# An antibody Fv against an EthD family reductase

Target, an EthD family reductase from a Dehalococcoidia bacterium: MLTDMKCLFVVMMDIDEDKEADFNRVYDEEHIPILLQVPGVIDAARFKTSTEGAPKYVAIYEVENADVPESDAFREASDIGEWAPKIRPFTKNRSRIIYERI

Starting Fv: VH: QVQLPESGPRLVKPSETLSLTCSVSGESPYHEYLSNTWIRQHPGKGLEWIGNIHYNGSTNYSPSLKTRLTISIDTSKNQFYLRLNSATAADTAVYYCARAWVGRLRSKYYYETMFVWGQGTTVTVSS VL: DIVMTQSPLSLPVTPGEPASISCRSSQSLVSSVGFILLDWYLQKPGQSPQLLIYLVSVRFSGVPDRFSGSGSGTYFTLKISRVEAEDVGVYYCMQSLQFPPTFGQGTKVEIK

Modelled complex:
């Protein structure tokens, strides 16, 4: 339930058009499933926008607290598999923002 | 599209050194989360992890083989090597090389997943 | 070393039906940072092994969605929802939590 969420980790980025298919496949089939195994990651979903001036893609993670995205487990999970060698070098306009419930 | 053909002598005499080469081809660059790994399979048996080497030259060896085993890499040729000294009939197996994802060097846990395997080469140790 | 025990060792199957293979570890495969370090490999007849599933449940690129992995702690399952003839071969689980990595003894899946 949205009303029960305590903390969000929001990651936005763009990707080169010729890498977009691989980006979406690896993100959804590998990267998100791996990050969901990290202690303190509760749920995750990805969205896209057609709004000009914003990064096209966002991944939203519900996390237990603001320390989770900074944990060794989260950092190590983000490097596993195809993401780091095949996808990450082609990502652009990345932002990583932690939001806590008021 | 990474390929890992293994090569070397198929017959080795007891007490001699078993030497194999794995040639790496394809578009994969060296990366701190990648290793080159040797695995073997004895006749009619399952798989046995032998050892690996990271792009920075550091190695991990199976404790049962450690005293006889050397794994090395030549980055200019995109090759990595297995040497197993003092071969016995117990070393008869199919030898595979593989590329694996590994954990950070500073991690408190081990981690290895072999995502690409070579075709394998059969080595017989016999007089 | 962590001992990996597979069951059954031989699994005759009928195409179109489900299949299930289990793997037990002699100790927990949960890493100090929370990952569960259990992989599945398939060795088809006359071929080298290939990765199917890693970290318990993550399918490797190109692996059909009829393959799924699950499990916790020391007990893990690979399921094939509808077996196809190309799925025959020997399935291995492997742990990589504790050095050295160790494999299960294999489960031979064949058409009956």

The site combines helical faces, around E30 to Q37 and A73 to D79, with a loop running from I80 to P85. It is largely acidic, with hydrophobic footholds at I34, I80 and P85. Binder residues carry H: or L: and are numbered sequentially along each chain; target residues have no prefix.

All structures and binding changes here are computed, not measured. Each design is compared with the reference, the best so far, which is initially the starting Fv.

## Contacts across both chains

H:Y33->I/H:Y109->F/L:Y54->A/L:S61->A is predicted to weaken binding. The original side chains hydrogen-bond to D79 (H:Y33), E30 (L:Y54) and R25 (L:S61), while H:Y109 lies against E76. All lose their hydroxyls, but the mutant has no reliable pose, so we cannot assign blame.

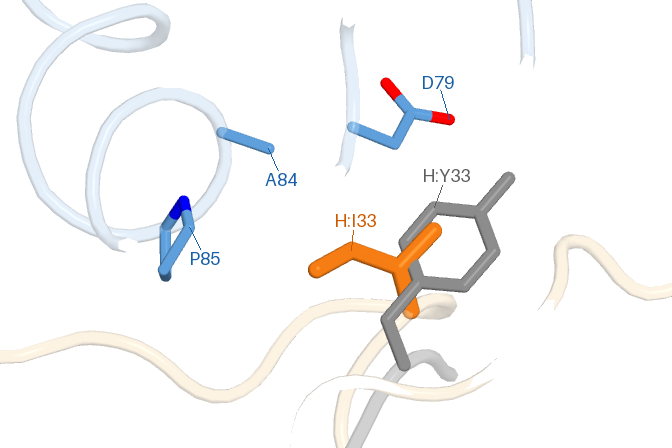
H:Y33->I near D79, A84 and P85, with the old side chain gray, the new one orange and target residues blue. Only one of the repeated predictions is pictured each time, with dashes for its possible hydrogen bonds; the text goes by what most predictions agree on, which may be fewer bonds.

For the H:L105->S variant, predicted binding persists. Neither side chain at this CDR-H3 position touches the target consistently. H:R104 now sits near the like-charged R88, at no evident net cost.

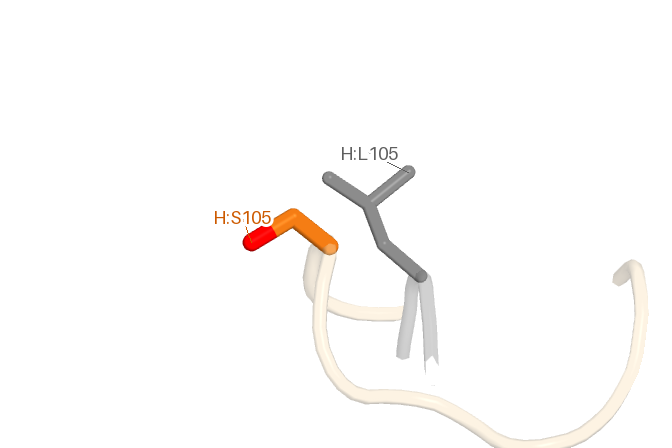
H:L105->S, with no target residue close enough to draw.

## The light chain and the helical faces

If we introduce L:F35->I/L:I36->P/L:Y54->H/L:S61->I, we see steady binding in the model. L:F35 in CDR-L1 spans Q37, V38, A73, E76, A77 and I80, whereas isoleucine reaches only Q37. L:H54 and L:I61 rest against E30 and R25 without the old hydrogen bonds, and L:P36 makes no stable contact.

CDR-H3 adjusts too, losing the H:R104 salt bridge to D79 and the H:Y109 contact with E76. H:R106 pairs with D72 and H:L105 meets E76, which may compensate.

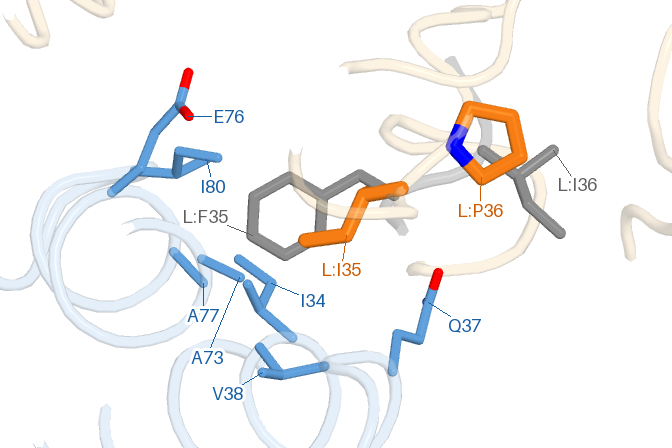
L:F35->I/L:I36->P beside I34, Q37, V38, A73, E76, A77 and I80.

With L:F35->Y alone, the Fv is expected to bind less strongly. The hydroxyl hydrogen-bonds to E76, but of the ring's broad packing only I80 remains, and H:Y109 leaves E76. The polar bond apparently fails to repay the lost packing.

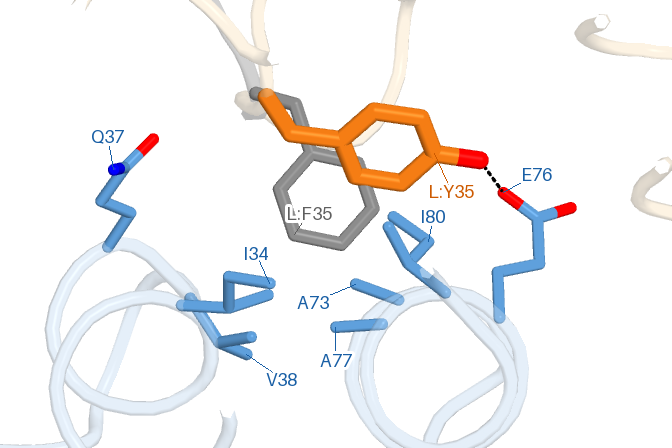
L:F35->Y among Q37, V38, A73, E76, A77 and I80.

L:S61->A is probably a neutral change, by prediction. Alanine gives up the hydrogen bond to R25 and only grazes R25 and E82, so that bond seems to be worth little here.

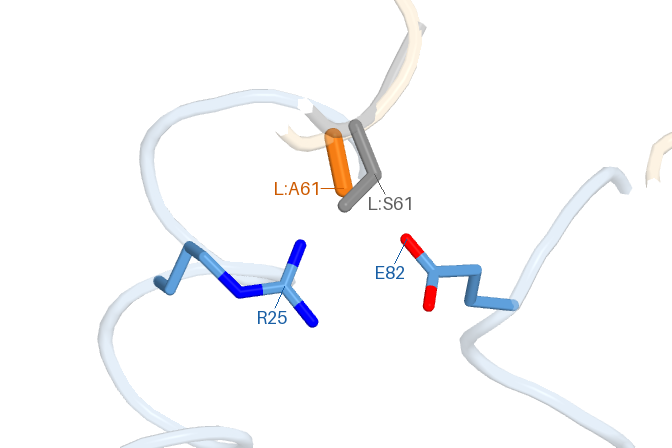
L:S61->A near R25 and E82.

L:S61->W leaves predicted binding unchanged. The indole lies against R25 in place of the hydrogen bond, and framework residue L:Y54 shifts its packing from E30 to I34. This position evidently accommodates very different sizes.

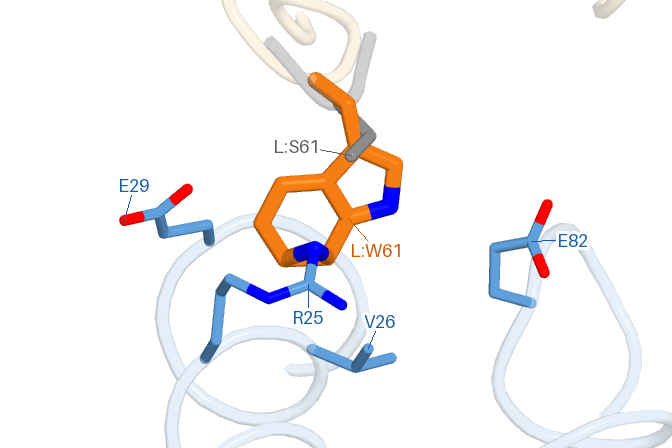
L:S61->W near R25, V26, E29 and E82.

## The surface around D79 and I80

For H:H31->E/H:Y33->R/L:I36->Q/L:Y54->H, the computed strength of binding holds. Arginine replaces the hydrogen bond to D79 with a salt bridge, H:E31 keeps the P85 contact, and L:Q36 stays off the target. L:H54 touches E30 without bonding to it, while L:S57 gains a hydrogen bond to Q37 and L:V58 meets I34. Complementing the charge of D79 brings no net benefit in this company.

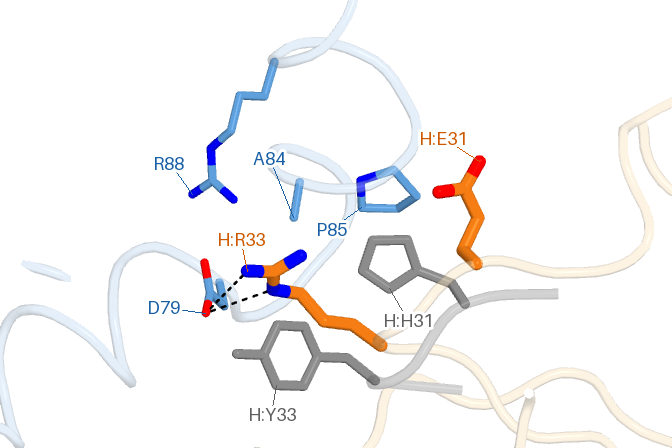
H:Y33->R/H:H31->E near D79, A84, P85 and R88.

Introduce L:F35->W/L:Y54->M/L:L55->F, and we see much looser predicted binding. In the reference, L:L55 covers I34 and I80 and bonds to Q37 through the backbone, L:F35 lies across the neighboring surface, and L:Y54 bonds to E30. Larger rings at L:35 and L:55 may crowd this patch, but without a dependable pose that remains a guess.

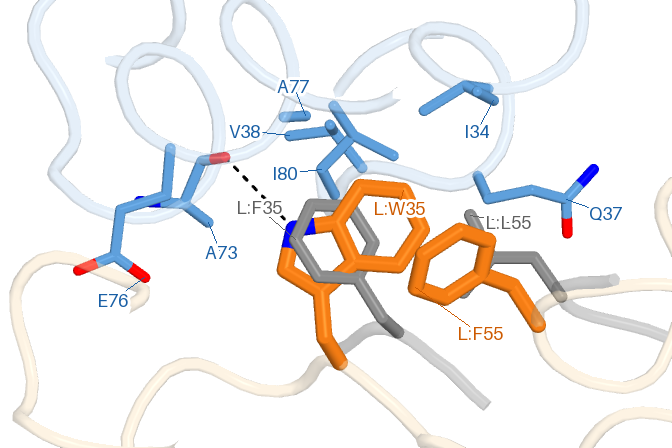
L:F35->W/L:L55->F beside I34, Q37, V38, A73, E76, A77 and I80.

Carrying H:Y111->V, the binder should hold the target less strongly, according to the model. The CDR-H3 tyrosine rests on I80, and valine appears too short to reach it. New packing of L:Y54 on I34 does not make up the difference.

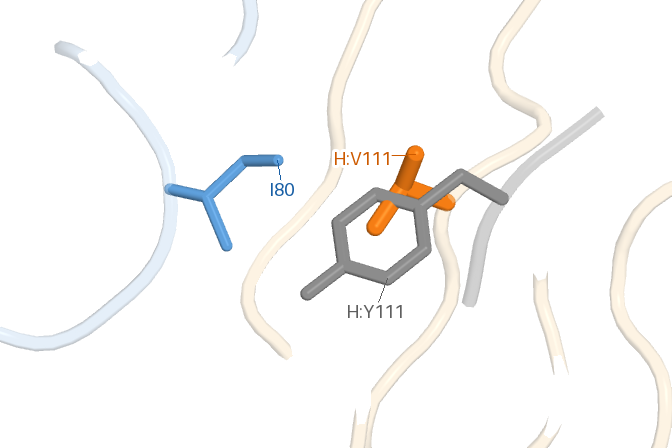
H:Y111->V opposite I80.

## CDR-H1 and the P85 loop

H:Y33->F probably makes a better binder, the model suggests. The hydrogen bond to D79 goes, but the ring stays against D79 and now also covers A84 and P85. Losing the hydroxyl plausibly lets it settle onto these nonpolar residues. This design becomes the reference.

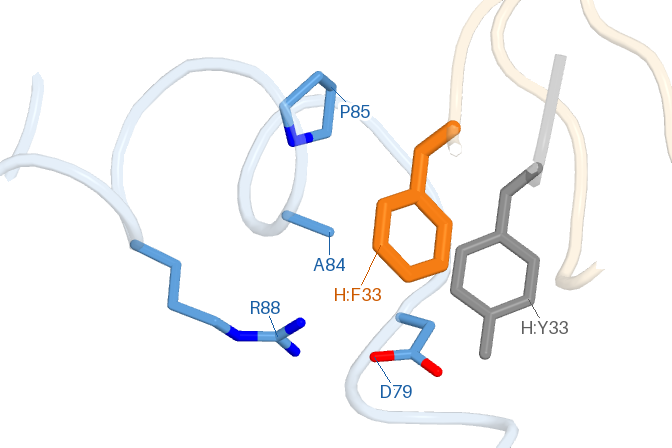
H:Y33->F near D79, A84, P85 and R88.

H:L34->Y is predicted to strengthen binding. Leucine touches only P85; tyrosine keeps that contact, lies against E82 and hydrogen-bonds to it. H:W101 also gains a hydrogen bond to E82, H:F115 packs against it, and L:L55 recovers its backbone bond to Q37, although L:Y54 loses its packing on E30.

Enclosing a carboxylate with rings that also supply donors is a likely source of the gain. The mutation is carried forward.

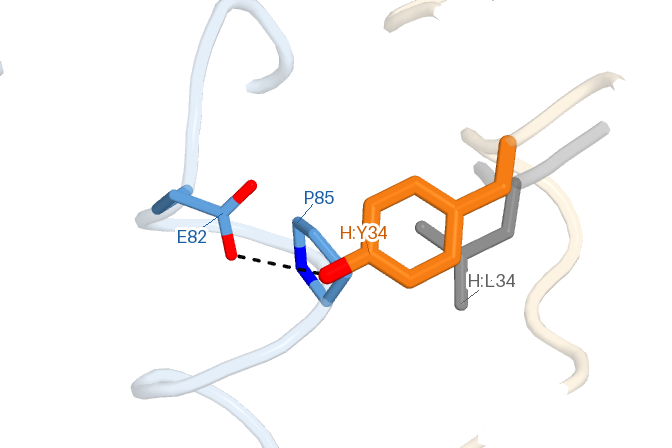
H:L34->Y against E82 and P85.

## CDR-L1, CDR-H3 and their neighbors

For the L:V33->T variant, predicted affinity stays level. Threonine retains valine's contact with A73, touches D72 and hydrogen-bonds to E76. The bond may simply repay the cost of stripping water from its partners. The reference keeps valine.

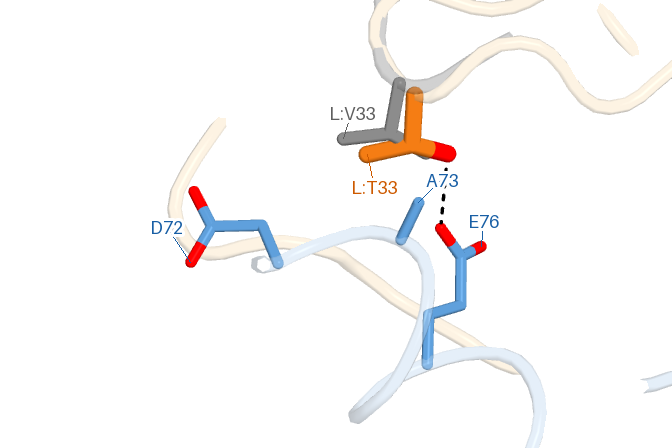
L:V33->T near D72, A73 and E76.

If we introduce H:E112->V, the model gives looser binding. Neither residue makes lasting contact with the target, so the contacts offer no explanation. An effect on the shape of CDR-H3 is possible.

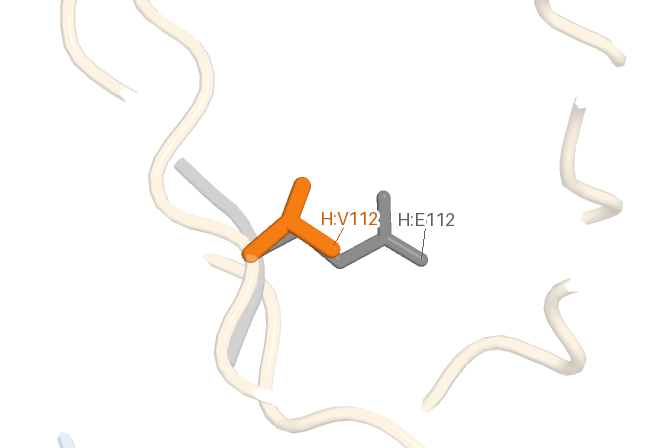
H:E112->V, with no target residue near enough to show.

Mutated by L:V33->Y/L:Y54->E/L:V58->N/L:S61->Q, the Fv is expected to bind far less strongly. The reference has L:V33 on A73, L:Y54 and L:V58 on I34, and hydrogen bonds from L:Y54 to E30 and L:S61 to R25. No trustworthy pose emerges for the mutant. Placing a carboxylate near E30 and polar groups over I34 could both hurt, but neither is tested separately.

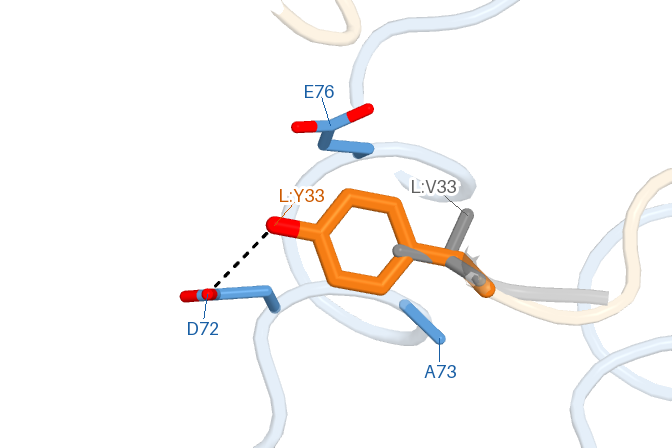
L:V33->Y near D72, A73 and E76.

H:S28->F/H:R104->I/H:Y111->L/L:V33->T is, by prediction, probably a better binder. H:L111 preserves the I80 contact that valine lost, and L:T33 again bonds to E76. H:R104 was by now only brushing E76 and D79, and neither H:I104 nor H:F28 makes a consistent contact.

Elsewhere H:W101 reaches E30, H:L105 meets D72 and H:Y110 bonds to E76, while L:Y54 loses its bond to E30. Threonine alone was neutral, and no single mutation can be credited. All four enter the reference.

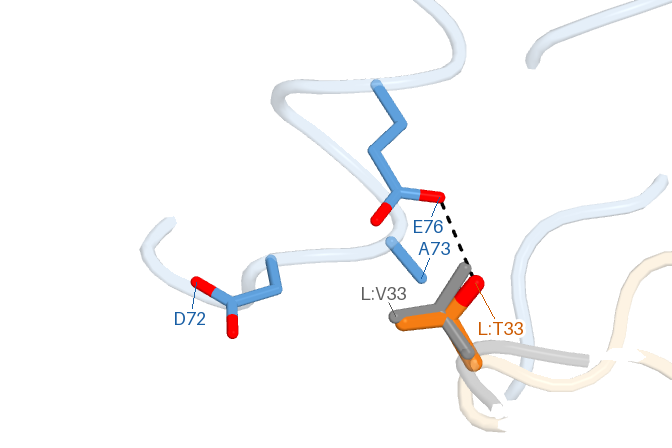
L:V33->T beside D72, A73 and E76.

H:L105->S/L:V58->I/L:S61->Q strengthens binding in the prediction. H:S105 trades packing on D72 for a hydrogen bond to E76, which H:Y110 and L:T33 cease to bond. In CDR-L2, L:I58 extends valine's contact with P33 to I34, and L:Q61 hydrogen-bonds to R25, which the serine was only grazing.

H:L105->S was neutral on the starting Fv, so the gain may reflect its new surroundings, its partners, or both. This design becomes the reference.

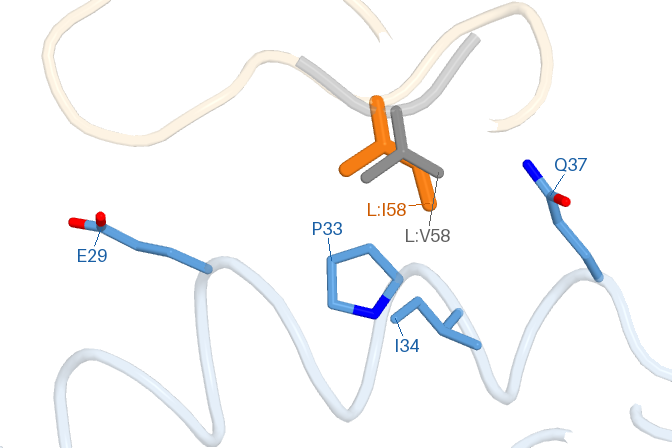
L:V58->I near E29, P33, I34 and Q37.

## The resulting interface

That last design is the best overall, with a confidently modelled interface and much stronger predicted binding than the starting Fv. In this model H:F28 does reach the target, at K86 and F90, and H:E27 forms a salt bridge with K19.

Final Fv: VH: QVQLPESGPRLVKPSETLSLTCSVSGEFPYHEFYSNTWIRQHPGKGLEWIGNIHYNGSTNYSPSLKTRLTISIDTSKNQFYLRLNSATAADTAVYYCARAWVGISRSKYYLETMFVWGQGTTVTVSS VL: DIVMTQSPLSLPVTPGEPASISCRSSQSLVSSTGFILLDWYLQKPGQSPQLLIYLVSIRFQGVPDRFSGSGSGTYFTLKISRVEAEDVGVYYCMQSLQFPPTFGQGTKVEIK

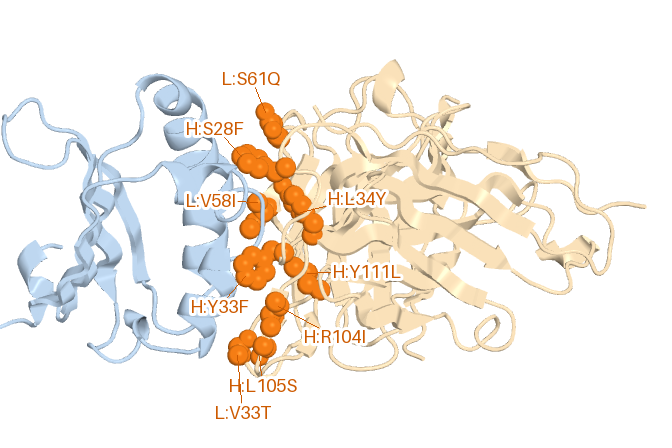
The whole final complex, with the target pale blue, the binder pale orange and side chains that differ from the start as orange spheres.

The predictions favor aromatic coverage of the stretch from D79 to P85. The clearest evidence is for phenylalanine at H:33 and tyrosine at H:34, the latter joining H:W101 and H:F115 around E82. I80 appears to want a hydrophobic side chain at H:111 with at least the reach of leucine.

On the light chain, they favor nonpolar packing over P33, I34 and V38, supplied by L:F35, L:Y54, L:L55 and L:I58. Histidine at L:54 and isoleucine at L:35 are tolerated in combinations, and L:61 is permissive. Hydrogen bonds to E76 or R25 fit, but show no benefit by themselves.

The changes to avoid are tyrosine at L:35 and valine at H:111 or H:112. Be wary also of enlarging L:35 and L:55 together, or of removing the ring at L:54: every such design loses its pose, though always with other mutations present.